Designing a minibinder against 1,4-dihydroxy-2-naphthoyl-CoA hydrolase

The target is 1,4-dihydroxy-2-naphthoyl-CoA hydrolase, a bacterial thioesterase. The site combines an exposed strand edge, a largely hydrophobic helix surface and nearby loops.

Target sequence: MNDYTRTIRLSDTDAAGVVYFASLLSICHEAYEASLEASGIDLKSFFRDSEVVIPIVHAEIDFFRPLYSGDRIIITLTTLQLKDTEFEITYQVGLVAPQSSLIAKAKTRHVAINPQTRQRTPLSESLMQWLKSTENSE

Starting binder, 64 residues: NEFDDVEIEITARREDGRYFVDVDVYLPEDFGPDRNDVFFYALDLAQARVPPGAPVSFTMRFHR

Co-folded model of the target and the binder:
Amino acid sequence: MNDYTRTIRLSDTDAAGVVYFASLLSICHEAYEASLEASGIDLKSFFRDSEVVIPIVHAEIDFFRPLYSGDRIIITLTTLQLKDTEFEITYQVGLVAPQSSLIAKAKTRHVAINPQTRQRTPLSESLMQWLKSTENSE
Amino acid sequence: NEFDDVEIEITARREDGRYFVDVDVYLPEDFGPDRNDVFFYALDLAQARVPPGAPVSFTMRFHR
């Protein structure tokens, strides 16, 4: 659904098995890709589209506690459509057990662009449906 | 490398045991490579400014 579980791999860490904050943001991007795929979006078509690219134009992460290889994390993803051409993803990262300790918070902002004209382009209907399915429903 | 024309400014400071890293990426007007490639490249550069496991607040912005 909006949750992505993952075990921290040695390749995500330094020589002592401690996770870099940059690796965690990359793992958040894995959660984004997994969510798109779970909604029925074909990732090959999505990322190889010659008429639309969806770059990250802003990113932030607050990393609070260390992670180690072998730790099992859960990433909860929520989205917010900002404009016809733009959306935001918010990530909360915690340990699966025993306490749901907050490890990190991250946020990325994405803009759909036609790479030939460099103009913003409307989000596709499938992407807007994904945004609806992942939005914060409080 | 293909990012020769991309200017990346990284500022890092430590305050009360927490690192603050700000990255500003300046893209040229005729930039061809995918911005996500630049994003991950700049992220790797920023990683070198912070010890693993340290508490950190990180921000990256793209400019034209």

The binder's third strand pairs with the target strand running from V57 to F63, while its helix lies against target A22, L25 and H29. All structures and outcomes here are computed, not measured. Each round alters the template, meaning the best design so far. Residues belong to the binder unless marked as the target's.

1. How does F31Q/L43W/M60W affect the bound state? Loop residue F31 grazes target R118, helix residue L43 rests on target A22 and L25, and strand residue M60 pairs with the backbone of target A59. The complex is predicted to be greatly destabilised, so the template stays. W43 reaches target F21, I61 and F63, W60 leans on target A59, and Q31 makes no lasting contact. F58 loses target L25, suggesting that the added bulk crowds the interface.

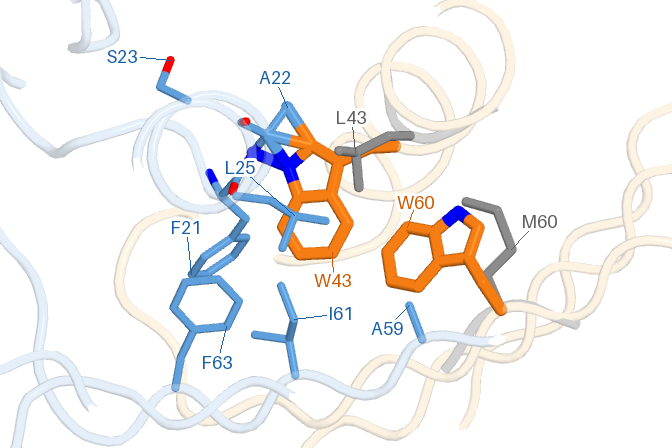
L43W and M60W near target F21, L25, A59 and I61, with old side chains gray, new ones orange and target residues blue. Each close-up shows one of several predicted models, with close polar atoms joined by dashes; the description keeps to bonds found in a majority of the models.

2. Is the binder improved by F39Y/L43G/M60R? Helix residue F39 sits against target L25, I56 and A59, L43 against target A22 and L25, and M60 pairs with target A59. It appears not; predicted binding is far worse, and the changes are dropped. No reliable bound arrangement emerges. Glycine may weaken the helix and leave a cavity, while the new polar groups may suit this hydrophobic surface poorly.

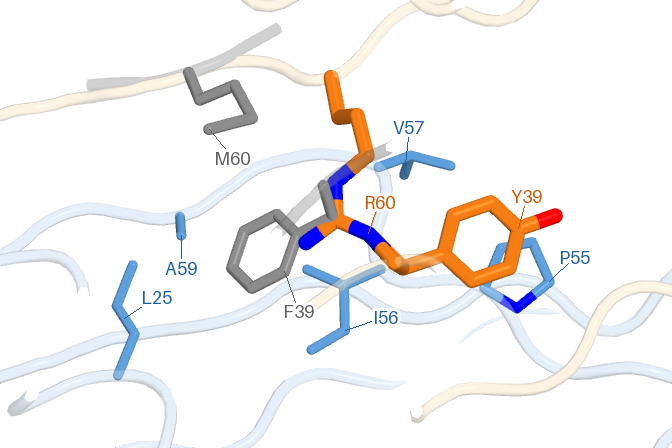
F39Y and M60R with target L25, I56 and A59.

3. Can D44W be made without losing binding? D44, on the helix, has no steady partner on the target. Yes, binding is predicted to improve, and this design becomes the template. W44 lies against target Y20, A22 and S23, and Q47 gains hydrogen bonds to the backbone of target F21 and A22. The ring probably covers unused surface and helps seat the helix.

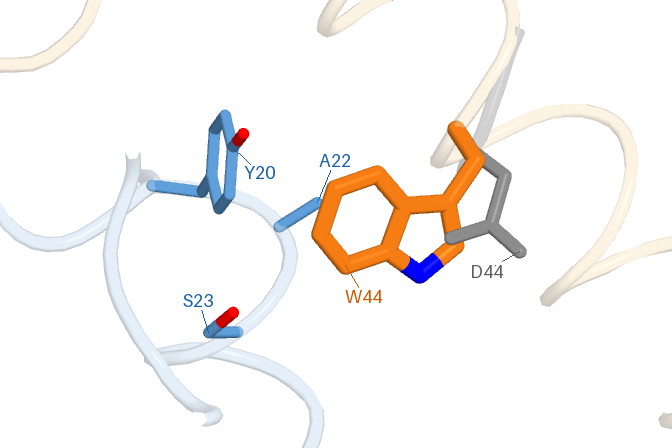
D44W with target Y20, A22 and S23.

4. Would R18L/V50W hurt how the binder sticks? R18, on the second strand, forms a salt bridge with target D62, hydrogen-bonds to the backbone of target F63 and touches target F64; loop residue V50 meets target F21. Yes, it is predicted to hurt badly, and the template stands. L18 loses those contacts, and although W50 still meets target F21, P52 and V56 lose some packing. Lost polar bonds, crowding or both could be responsible.

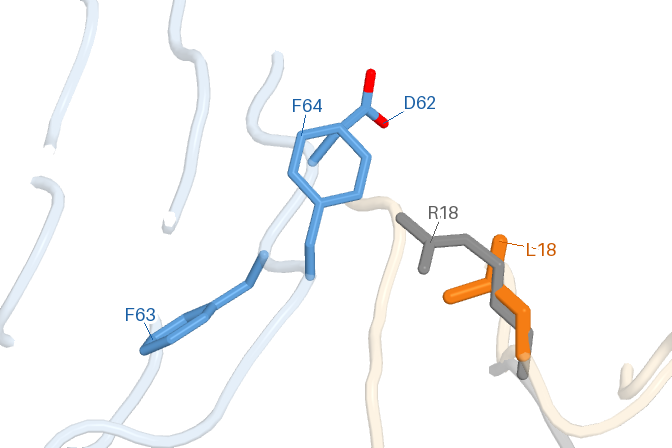
R18L with target D62, F63 and F64.

5. What does L27I/T59V/F62M do to the bound state? Among these strand residues, L27 has no steady target contact, T59 skims target H58 to E60, and F62 packs and pairs with target V57. The modelled complex is stabilised, and all three changes enter the template. V59 rests on target E60, M62 preserves the contacts with target V57, and I27 stays uninvolved. Valine may favour the paired strand, but no change is tested alone.

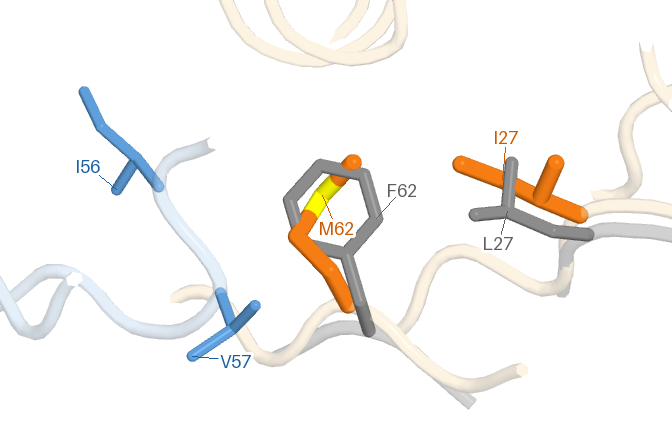
F62M and L27I with target I56 and V57.

6. Does N36D improve the binder? N36, on the helix, hydrogen-bonds to the backbone of target I56. It appears not; predicted binding is about the same, and N36 stays. Aspartate also bonds to that backbone, so either short polar side chain seems adequate.

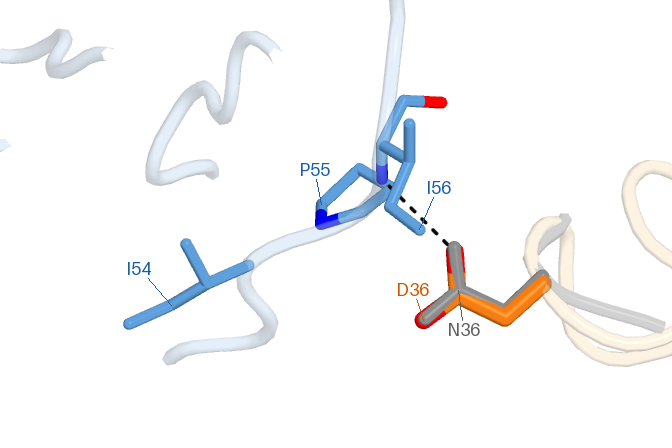
N36D with target I54, P55 and I56.

7. Can R35Y/F39V/M60I be made without sacrificing binding? Helix residue R35 sits near the like-charged target R118, F39 covers target L25, I56 and A59, and M60 pairs with target A59. Yes, binding is expected to hold steady, though the changes are not kept. Y35 has no stable contact, V39 retains only target I56, and I60 adds packing against target A59. F40 picks up target L25 and S26, perhaps compensating for its smaller neighbour.

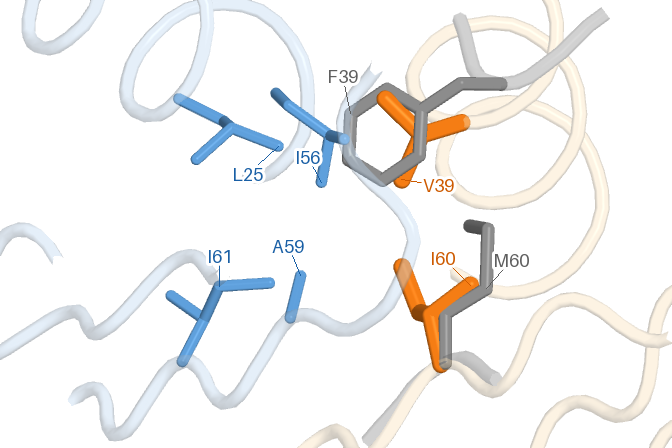
M60I and F39V with target L25, I56, A59 and I61.

8. Would E29Q weaken the binder's hold? Loop residue E29 only brushes target R118 in the template. No, the prediction shows no real effect, and E29 stays. Q29 hydrogen-bonds to target R118 through its backbone, an interaction that probably needs no particular side chain.

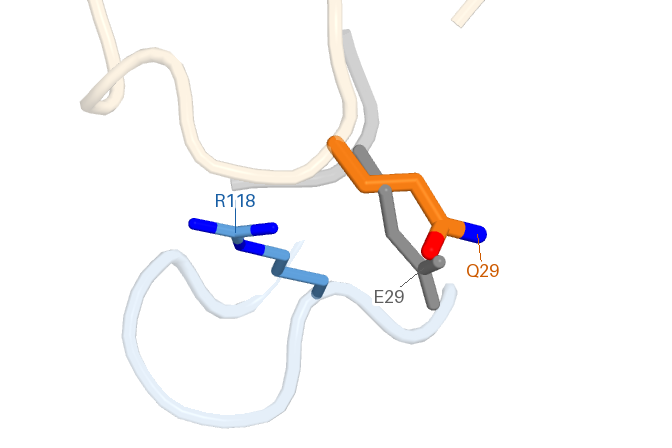
E29Q with target R118.

9. How would you characterise the impact of R14K on the bound state? R14, on the first strand, makes no lasting target contact. The computed bound state is essentially unaltered, and the template stays. K14 is equally uninvolved and keeps the positive charge, which likely explains the result.

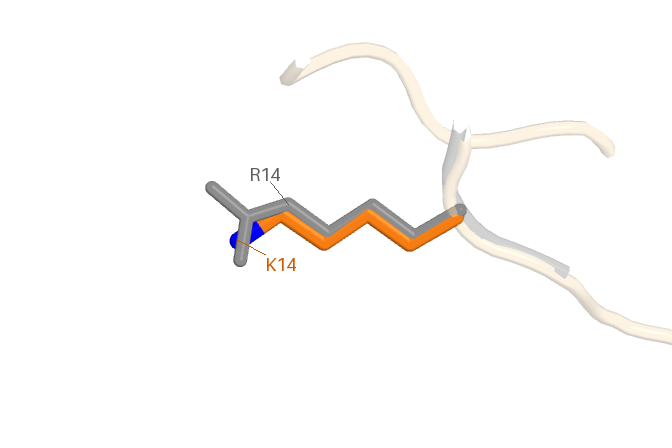
R14K, with no target residue near enough to draw.

10. Is F39L/V59T/M62F an improvement? F39 touches target L25, I56 and A59, V59 touches target E60, and M62 packs and pairs with target V57. It appears not; predicted binding worsens, and the changes are discarded. L39 loses target A59, T59 only skims the strand, and F62 touches target V57 without the backbone bond. Since a smaller residue at 39 is tolerated in round 7, the two strand reversions may matter more.

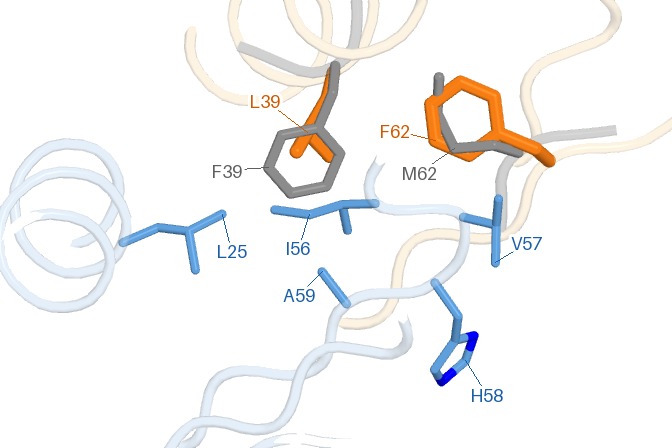
F39L and M62F with target L25, I56, V57 and A59.

11. Can G53P be introduced without worrying about binding? Loop residue G53 lightly contacts target V18, V19 and P66. No, binding is predicted to drop, so glycine stays. P53 has no steady partner, and V59 loses target E60. Proline's rigid backbone may distort the loop leading into the paired strand.

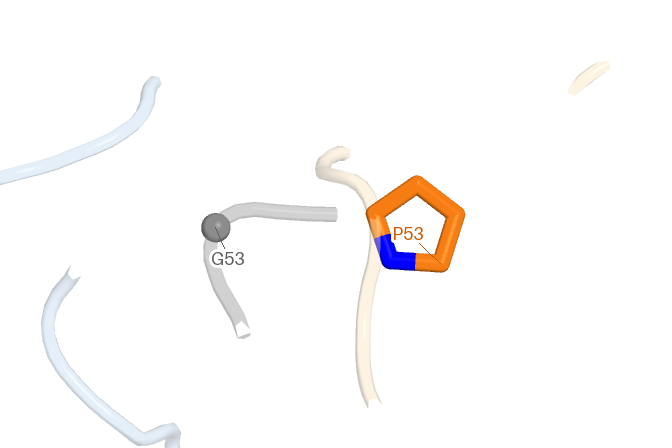
G53P, with the old binder laid onto the new pose and no target residue near enough to draw.

12. Would L43M/F58I/R64Y hurt binding? L43 contacts target F21, A22 and L25; strand residue F58 touches target F21 and pairs with target I61; terminal R64 grazes target I113 and R118. No, little effect is predicted, and the template remains. M43 also reaches target I61, I58 keeps the old contacts, and Y64 lies on target P55 and V57. Packing lost at Q47 and V59 may offset these gains.

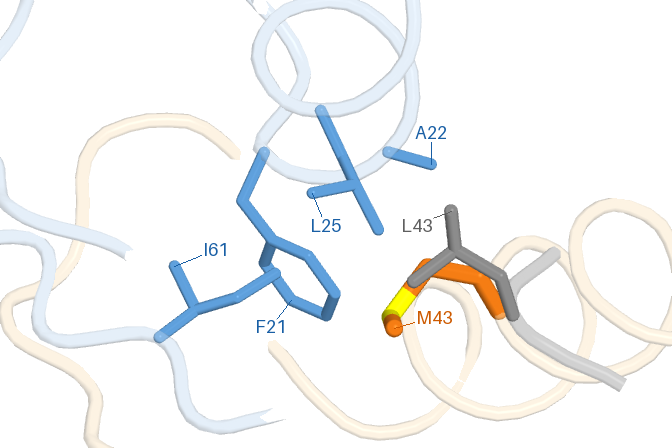
L43M with target F21, A22, L25 and I61.

13. How does the bound state respond to Q47Y/G53E/F58M? Helix residue Q47 touches target Y20 and bonds to the backbone of target F21 and A22, G53 skims target V18, V19 and P66, and F58 meets target F21 and I61. The modelled complex is strongly destabilised, so nothing is kept. Y47 bonds to target D14 and E53 to target Y68, but position 47's bonds to the target backbone vanish, M58 loses target F21, and the R18 salt bridge breaks. The new bonds apparently cannot replace what is lost.

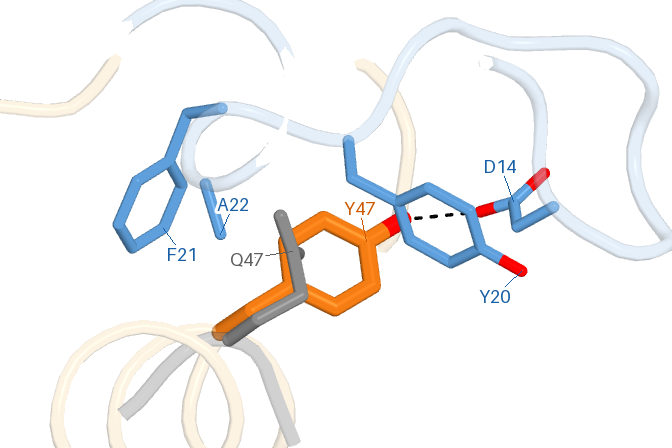
Q47Y with target D14, Y20, F21 and A22.

14. Is the binder better with Q47I/F58D? Q47 bonds to the backbone of target F21 and A22, and F58 sits against target F21 and I61. It appears not; predicted binding falls sharply, and the template stands. The binder cannot be placed with confidence, so its contacts are unknown. Isoleucine's side chain cannot hydrogen-bond, and aspartate would bring charge into a hydrophobic patch; either could be costly.

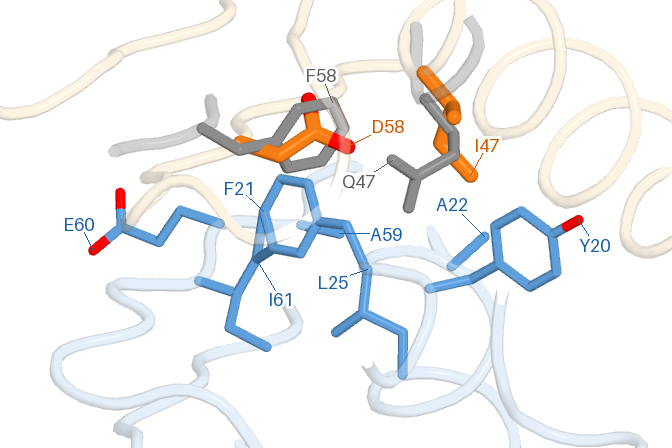
Q47I and F58D with target Y20, F21, A22 and I61.

15. Can W44G be made without giving up binding? W44 rests on target Y20 and A22. No, binding is expected to drop, so tryptophan stays. G44 makes no lasting contact, and L43 loses target F21. Together with round 3, this suggests that the ring's packing matters, though glycine may also loosen the helix.

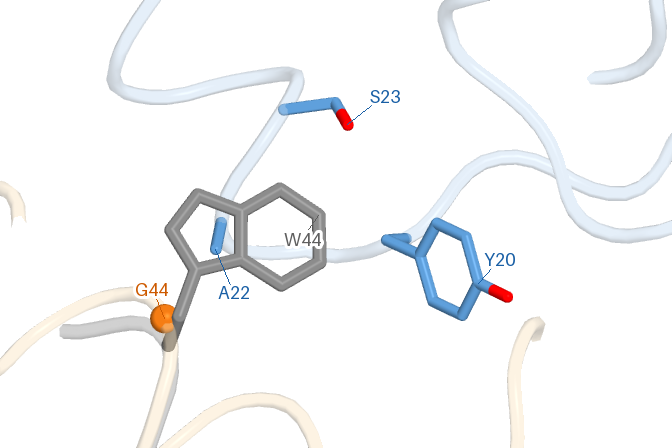
W44G with target Y20, A22 and S23.

16. Would R35Y alone loosen the binder's grip? R35 places its positive charge near that of target R118. No, predicted binding hardly moves, and R35 stays. Y35 lies against target P55 and R118 and hydrogen-bonds to the latter. These contacts look favourable and do not explain the lack of gain.

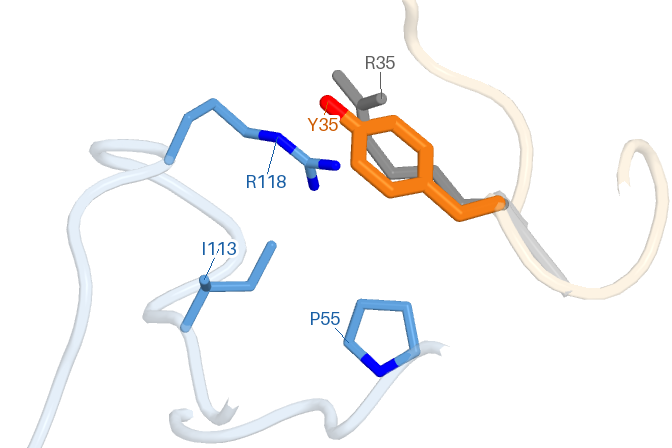
R35Y with target P55, I113 and R118.

17. What is the impact of N36D/G53N/V59T on the bound state? N36 bonds to the backbone of target I56, G53 brushes target V18, V19 and P66, and V59 touches target E60. The complex is predicted to be destabilised, and the template stays. D36 keeps its bond, N53 meets target V18, and T59 makes only glancing contact. Because N36D alone is neutral, losing the glycine or the valine is the likelier cause.

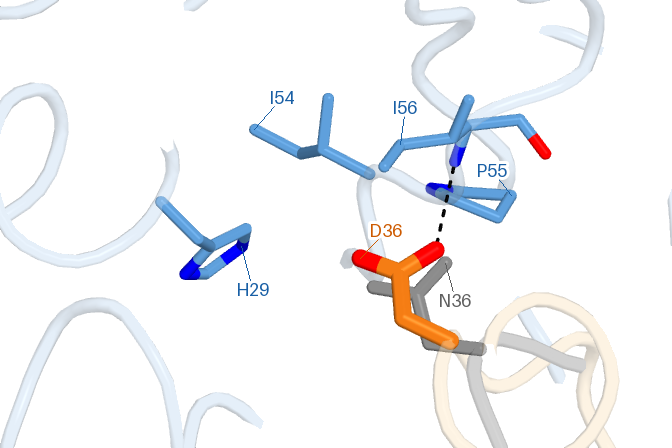
N36D with target H29, I54, P55 and I56.

18. Is the binder improved by F58V/M60I? F58 touches target F21 and I61 and pairs with the latter, while M60 pairs with target A59. It appears so; predicted binding improves, and both changes join the template. V58 and I60 keep those contacts, A46 gains target F21, and V59 loses target E60. Beta-branched side chains may steady the strand, and the smaller valine may let the helix settle closer, but neither change is isolated.

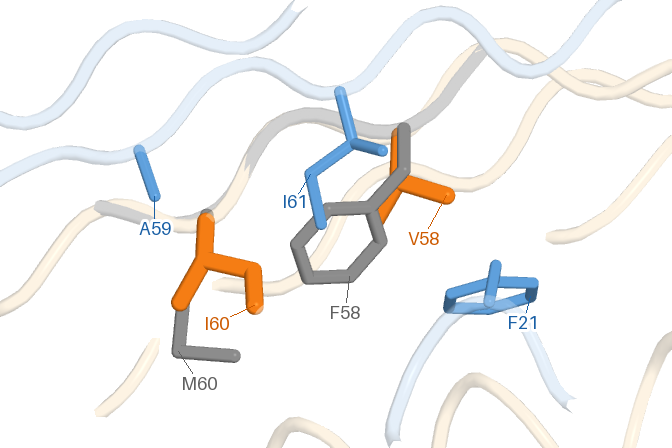
F58V and M60I with target F21, A59 and I61.

The best design overall carries L27I/D44W/F58V/T59V/M60I/F62M and is predicted to bind far better than the starting binder.

Final sequence: NEFDDVEIEITARREDGRYFVDVDVYIPEDFGPDRNDVFFYALWLAQARVPPGAPVSVVIRMHR

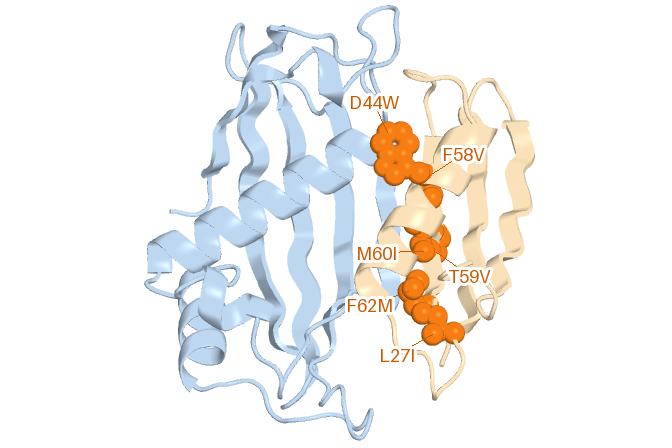
The final complex, with the target pale blue, the binder pale orange and side chains that differ from the start as orange spheres.

The predictions favour a binder strand whose positions 56, 58, 60 and 62 pair with the backbone of target F63, I61, A59 and V57. Valine or isoleucine suits positions 58 to 60, alongside methionine at 62. On the helix, they favour hydrophobic residues at 39 and 40, a medium-sized aliphatic residue at 43, a large aromatic at 44 against target Y20 and A22, and glutamine at 47 to bond with the backbone of target F21 and A22. At the edges, they support arginine at 18 beside target D62, asparagine or aspartate at 36, a compact hydrophobic residue at 50 and glycine at 53. The changes tried at 14, 29 and 35 make little predicted difference.

The predictions argue most directly against glycine at 44 and proline at 53. Less certainly, because these changes come in combinations, they disfavour tryptophan or glycine at 43, tryptophan at 50 or 60, charge at 58 or 60, threonine at 59, and replacing R18 or Q47.